A binder for this site had to reconcile two kinds of chemistry: aromatic and proline rings, which favor burial, lay among charged side chains, which are costly to strip of water unless given a partner. The target was a histidine phosphatase family protein from Silanimonas sp.

Target sequence: MSIRRVPPLVAIRHTPVQGGQGVCYGRSDLPVHARDVSDAARRLRLALPDWPIASSPLSRARQLAEATARAFRIEVQPSRGVPPTPWPTAKARTDVRGIRFDERLAELHFGQWEAQPWHAIDRGALDAWAADPAGYRMPHGERYLDLEARVAAALAEHREPMLWFTHAGVIRALHHLISGIDREDALRMPVPYATPVRF

Starting design, a 74-residue minibinder: MSKIEKAYKNLKNYLKNYPESLSDEEKKDIKQVLKIMKDKINGKGFSPKDSDILRKIFENLSDFWLVYIILFLL

In silico complex, binder last:
Amino acid sequence: MSIRRVPPLVAIRHTPVQGGQGVCYGRSDLPVHARDVSDAARRLRLALPDWPIASSPLSRARQLAEATARAFRIEVQPSRGVPPTPWPTAKARTDVRGIRFDERLAELHFGQWEAQPWHAIDRGALDAWAADPAGYRMPHGERYLDLEARVAAALAEHREPMLWFTHAGVIRALHHLISGIDREDALRMPVPYATPVRF
Amino acid sequence: MSKIEKAYKNLKNYLKNYPESLSDEEKKDIKQVLKIMKDKINGKGFSPKDSDILRKIFENLSDFWLVYIILFLL
């Protein structure tokens, strides 16, 4: 099987959540501040091409995807508001009905750790996870390798330039799967909120 | 480059390049972690004060990716 060049992909992590300080959350659906979403969407509209959108169904990613799609339809300064990047032309699907929601773009499922304070999780389990972050399976959750596999499956269906509104774990997987960064290095990379990452 | 040096460089670049995506508390925590990492890279050792700082940060993390770094240092 030859390695296939992936069509252009820009991934965007959601805005910061409310109530996440000190808490393990992946599939836990924590809210975001509406102002953060609106501010990010205005900035992203200026930085992103008007490409088809796929999004994690988790509300923190969905809200940013929907706000960004709506922002493409509003021009404040049309002569200066055109996205500055030389992205390949694609058929734009920017209204909220055109967003494809895909469970494979959801964050890592931390299982029984979900919604727990980090300090309340068994230290031995945390140490085991830190020693094998790709292969450790949280009780009733996923391994990171399971997340990586579902992201790879979504990439196998990726046929045109797209925007993905998603989460840090998925973007780390994309660094490994597309950019070829060593998996252990990619797992430890920071991922900025609401910032385009090009692949 | 060692794992700690790679992590240090990544974290330093994150603070430098994306400060507006970080809360004031996150910036403070990252700066403290960077100082501890730098001292360790330079062979200055690891103090009980450093351990206390890392534990406090760990208890208040806003983003889980620092968990790996903190557990590695502890």

All structures and binding effects described here were computed, not measured.

The first variant was E26K+F58M+D63F. Binder Glu26 had grazed target Tyr193, Phe58 had rested on target Trp118, and Asp63 had formed a salt bridge with target Arg13. The substitutions were predicted to make a looser binder than the starting design, which remained the current lead. The variant could not be placed reliably on the target, so the lost charge pair was only a possible cause.

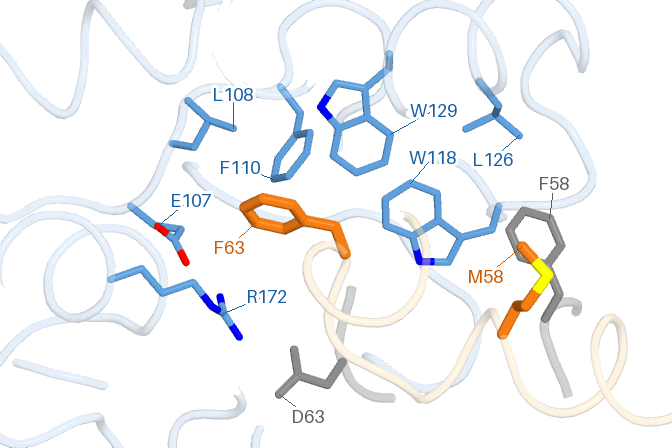
D63F and F58M overlaid on the earlier pose near target Phe110, Trp118 and Arg172, with old side chains gray, new ones orange and target residues blue. Each close-up shows one of several predicted models, with close polar atoms joined by dashes; a bond that most other predictions lack is treated as absent in the text.

N10D+Y18R replaced binder Asn10, which brushed target Met189 and Pro190, and Tyr18, which lay against target Pro192 and Thr195. Modelled binding showed a loss relative to the current lead. Again no dependable pose emerged, though giving up an aromatic ring against proline may have contributed.

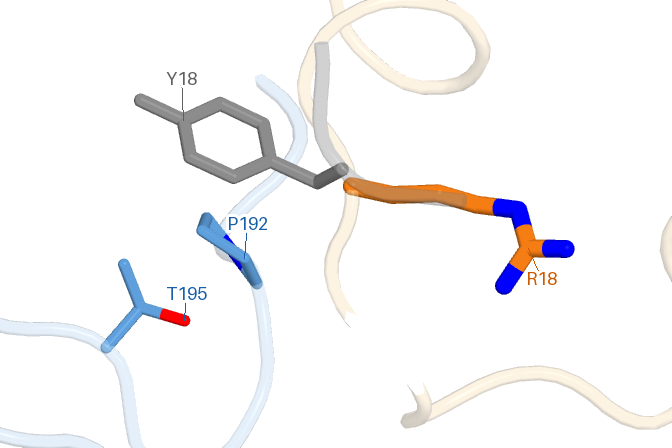
Y18R overlaid on the earlier pose beside target Pro192 and Thr195.

E59R+F64W altered binder Glu59, which touched target His119, and Phe64 in helix 4, which sat against target Phe110 and Trp129. Put simply, the variant was predicted to stick far more tightly, and it became the current lead. Arg59 kept the histidine contact. Trp64 retained both aromatic neighbors, reached target Trp118 and hydrogen-bonded to target Glu107. An indole offers more surface than a phenyl ring and adds an NH donor, which plausibly suited an aromatic pocket containing a carboxylate, although neither substitution was tried alone.

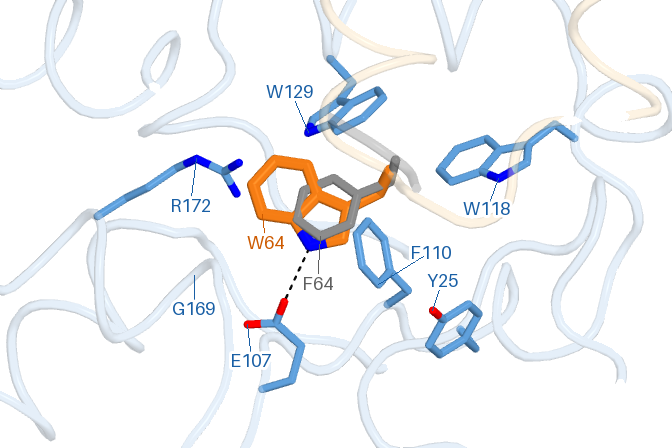
F64W among target Glu107, Phe110, Trp118 and Trp129.

Next came N10F+N60R+L61A. Binder Asn10 now touched target Pro190 and hydrogen-bonded to the backbone of target Arg188, Asn60 bonded to target Gln21, and Leu61 paired backbones with target Gly22. The computed outcome for engagement was an improvement, and all three were carried forward. Phe10 spread over target Asp185, Arg188 and Met189, perhaps burying enough surface to repay the lost hydrogen bond. Arg60 lay against target Gln21, and both it and Ala61 made main-chain bonds to target Gly22.

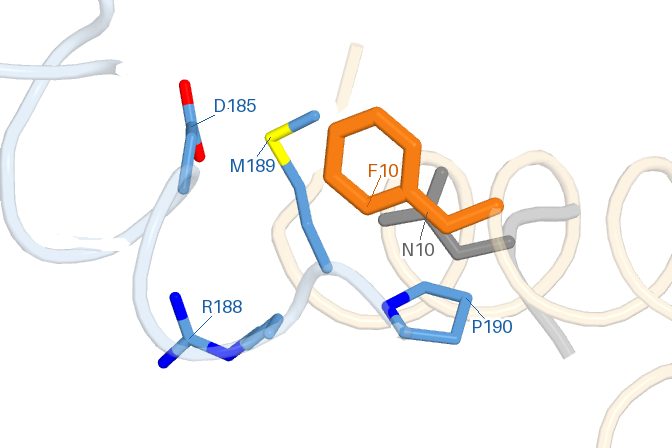
N10F beside target Asp185, Arg188, Met189 and Pro190.

R55M+V67L changed binder Arg55, which stood near the like charge of target Arg123, and Val67, which contacted target Trp118 and Trp129. The pair was predicted to make a far looser binder than the current lead. Met55 found no stable partner, Leu67 kept only target Trp129, and binder Trp64 lost target Leu187. The longer leucine may have disturbed the aromatic pocket, outweighing any relief of repulsion.

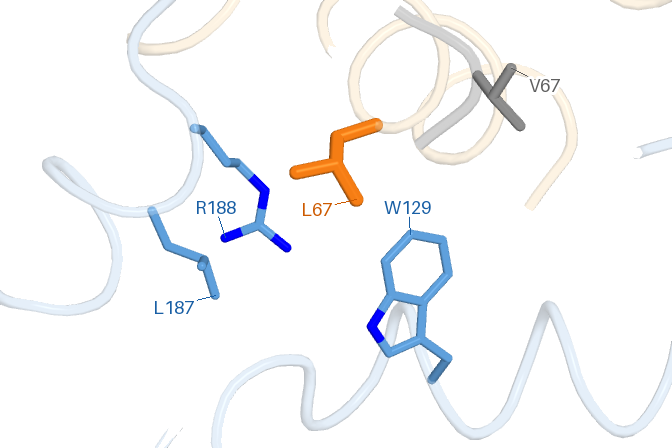
V67L near target Trp129, Leu187 and Arg188, with the earlier binder overlaid on the new pose.

In S21M+R55V+I69T, binder Arg55 changed again, along with Ser21, which touched target Pro192 and bonded to the backbone of target Tyr193, and Ile69, which leaned on target Arg188. When binding was modelled, the result was a loss. Met21 only skimmed target Arg43 and Tyr193, while Val55 and Thr69 made no lasting contact. Losing the serine hydrogen bond and the isoleucine packing could each have mattered.

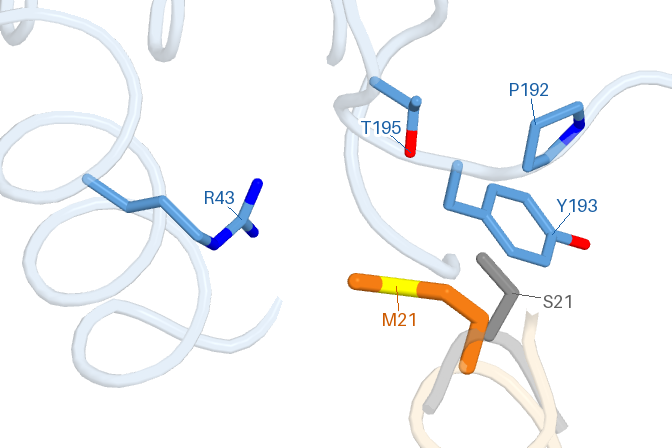
S21M near target Arg43, Pro192 and Tyr193.

F10Y+R60Y put tyrosines in place of binder Phe10, which covered target Asp185, Arg188 and Met189, and Arg60, which met target Gln21 and Gly22. This variant was expected to stick far less tightly than the current lead. Tyr60 preserved the old contacts, whereas Tyr10 lost target Arg188. Burying a hydroxyl can be costly, but the contacts did not explain so large a drop.

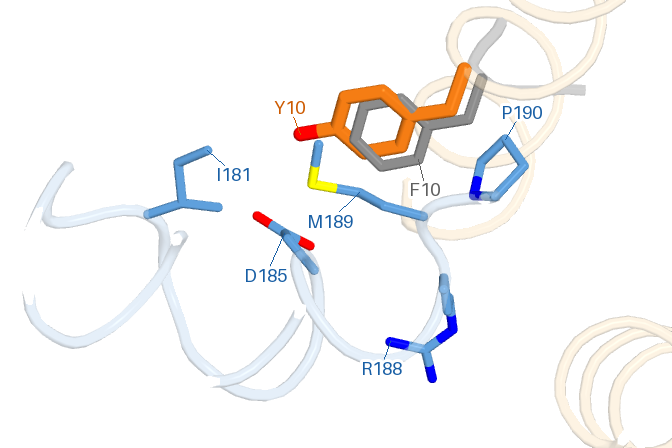
F10Y beside target Asp185, Arg188 and Met189.

A7F+V67T replaced binder Ala7, only just within reach of target Arg188, and Val67, against target Trp118 and Trp129. The predicted outcome for engagement was a loss. Phe7 settled on target Arg188 while binder Ile69 left it, and Thr67 kept only target Trp118. Threonine resembles valine in shape but is polar, so position 67 may have preferred a side chain both compact and nonpolar.

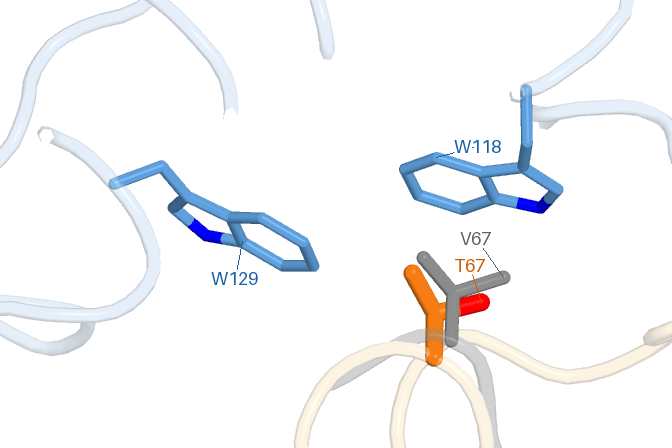
V67T beside target Trp118 and Trp129.

K6Y+I69P removed binder Lys6, salt-bridged to target Asp185, and Ile69, in contact with target Arg188. The prediction was a far looser binder than the current lead. Tyr6 lay on target Arg188, Pro69 had no steady partner, and binder Tyr14 and Tyr18 lost target Pro192 and Thr195, respectively. Proline lacks the amide hydrogen a helix relies on, so distortion of helix 4 was a reasonable suspect.

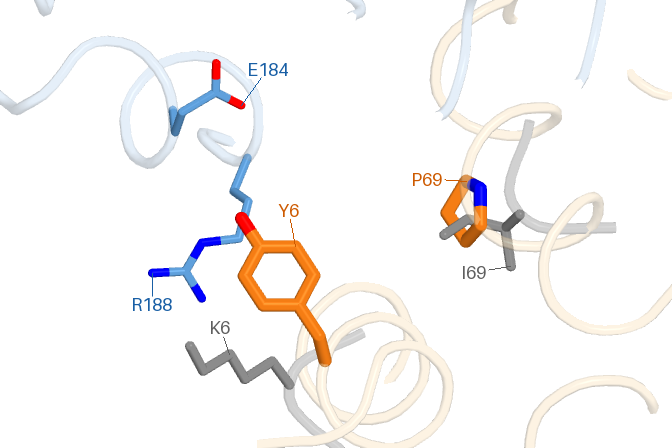
K6Y and I69P near target Glu184 and Arg188, with the earlier binder overlaid on the new pose.

F58I+W65M exchanged two binder aromatics: Phe58, on target Trp118 and His119, and Trp65, on target Arg172 and Pro190. Computed binding showed a gain, making this the current lead. Ile58 stayed on target Trp118, while Met65 kept the old partners and added target Arg188 and Met189. Binder Arg59 also gained a hydrogen bond to target His119. A flexible methionine may have followed this surface better than a rigid indole, though its share could not be separated from that of Ile58.

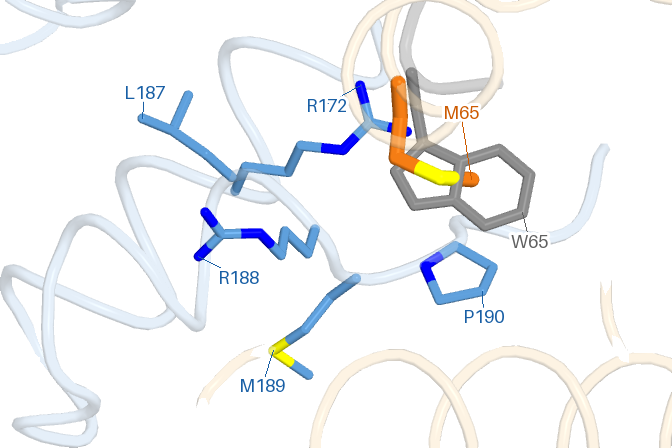
W65M among target Arg172, Arg188, Met189 and Pro190.

Y18H+R60H+F72R changed binder Tyr18, on target Pro192 and Thr195, Arg60, backbone-bonded to target Gly22, and Phe72, which grazed target Arg188. In short, the binder was predicted to stick less tightly. Both histidines largely disengaged. Arg72 formed a salt bridge with target Glu184 and bonded to the backbone of target Ala130, but sat near the positive target Arg188. That repulsion and the lost contacts may have outweighed the new bonds.

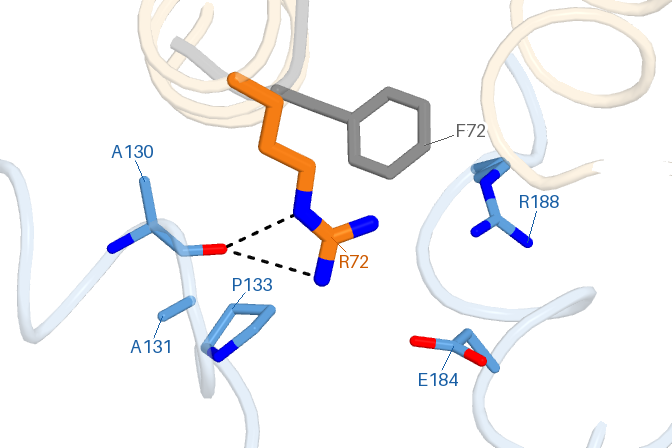
F72R near target Ala130, Glu184 and Arg188.

S2T+A7S+F72E replaced binder Ser2, which had no stable contact, Ala7, by now resting on target Arg188, and Phe72, at the edge of that arginine. The modelled outcome was improved engagement, and the variant became the current lead. Thr2 stayed uninvolved, while Ser7 hydrogen-bonded to target Arg188 and Glu72 formed a salt bridge with it. Giving that guanidinium polar partners was the likely benefit, consistent with the poorer showing of the variant carrying Arg72.

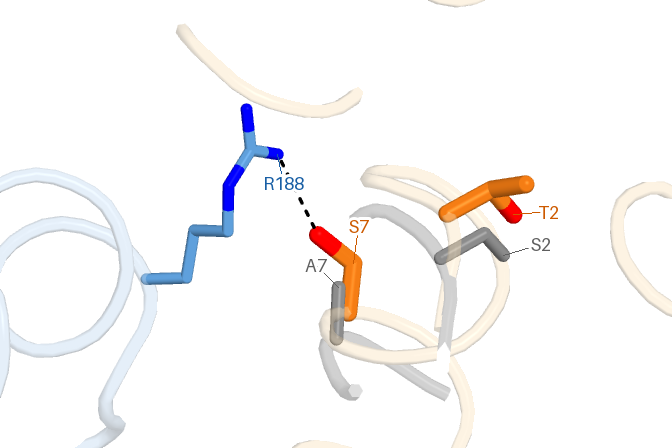
A7S and S2T shown with target Arg188.

A61H+S62W enlarged two binder loop residues whose backbones made hydrogen bonds, Ala61 to target Gly22 and Ser62 to target Tyr25. The pair was predicted to make a looser binder than the current lead. His61 kept its bond, and Trp62 touched target Gly20 and bonded to target Tyr193, but the link to target Tyr25 disappeared, as did that from binder Arg60 to target Gly22. The added bulk probably shifted the loop.

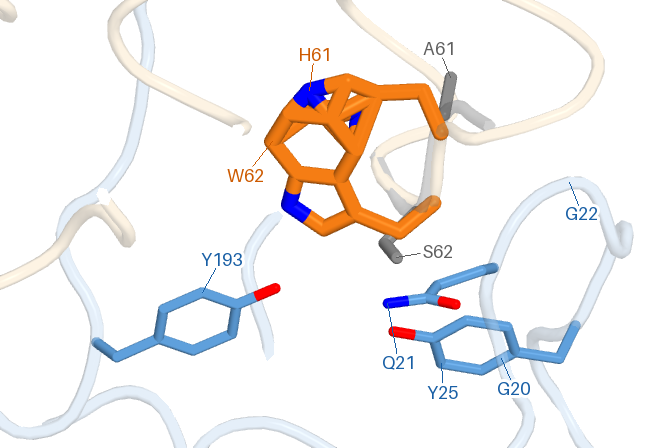
S62W and A61H near target Gly20, Gly22, Tyr25 and Tyr193.

S7G+W64A trimmed binder Ser7, bonded to target Arg188, and Trp64, enclosed by target Glu107, Phe110, Trp118, Trp129, Tyr144, Gly169 and Leu187. Predicted binding fell below that of the current lead. Gly7 scarcely reached the arginine, and Ala64 touched only target Trp118 and Trp129. An underfilled pocket and the missing hydrogen bonds were the likely costs.

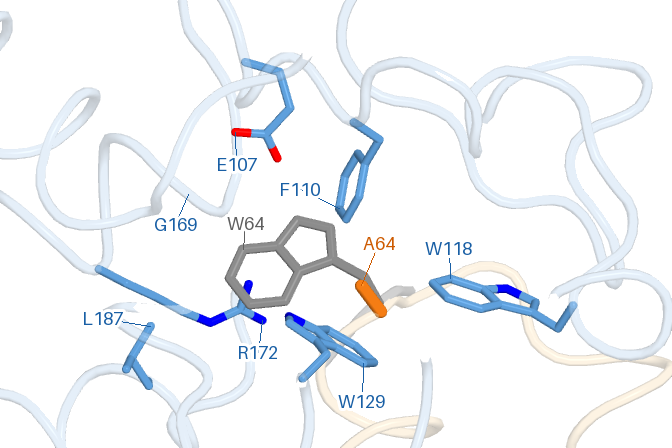
W64A among target Glu107, Phe110, Trp118 and Trp129.

K6Y+Y14F replaced binder Lys6, paired with target Asp185, and Tyr14, lying on target Pro190 and Pro192. Put simply, the variant was expected to stick about as before, and the current lead was retained. Tyr6 touched target Asp185 without a salt bridge, and Phe14 kept both prolines and added target Val191. Unless the effects cancelled, neither the charge nor the hydroxyl mattered much, which pointed toward proline as the trouble in K6Y+I69P.

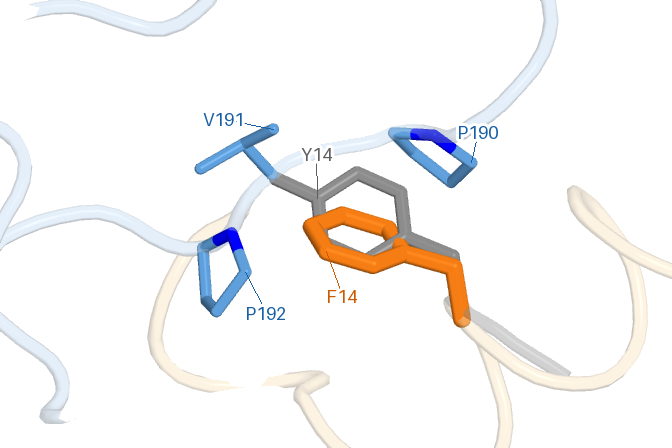
Y14F beside target Pro190, Val191 and Pro192.

The best design overall combined E59R+F64W, N10F+N60R+L61A, F58I+W65M and S2T+A7S+F72E. Its interface was modelled with confidence, and it was predicted to bind far better than the start.

Final sequence: MTKIEKSYKFLKNYLKNYPESLSDEEKKDIKQVLKIMKDKINGKGFSPKDSDILRKIIRRASDWMLVYIILELL

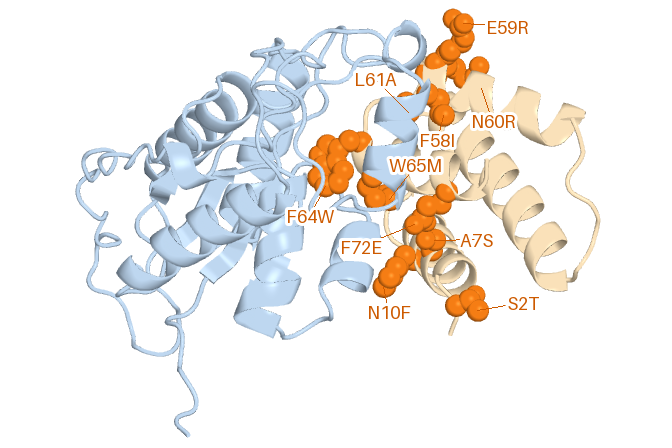
The final complex, with the target pale blue, the binder pale orange and side chains that differ from the start as orange spheres.

The predictions favored a binder with tryptophan at position 64, filling the target's aromatic pocket and bonding to its Glu107, supported by flexible Met65 and compact, nonpolar Ile58 and Val67. Around target Arg188 they favored packing from binder Phe10 and Tyr68, a small hydrogen-bonding residue at 7 and a carboxylate at 72. Aromatic rings at binder positions 14 and 18 covered the target's prolines, Ser21 bonded to its backbone, and Asp63 paired with target Arg13 and Arg172. Because substitutions came in groups, each preference remained an inference. With that caution, the predictions argued against bulk at binder positions 61 and 62, a small residue at 64, leucine or threonine at 67, tyrosine at 10, positive charge at 72 and proline within helix 4.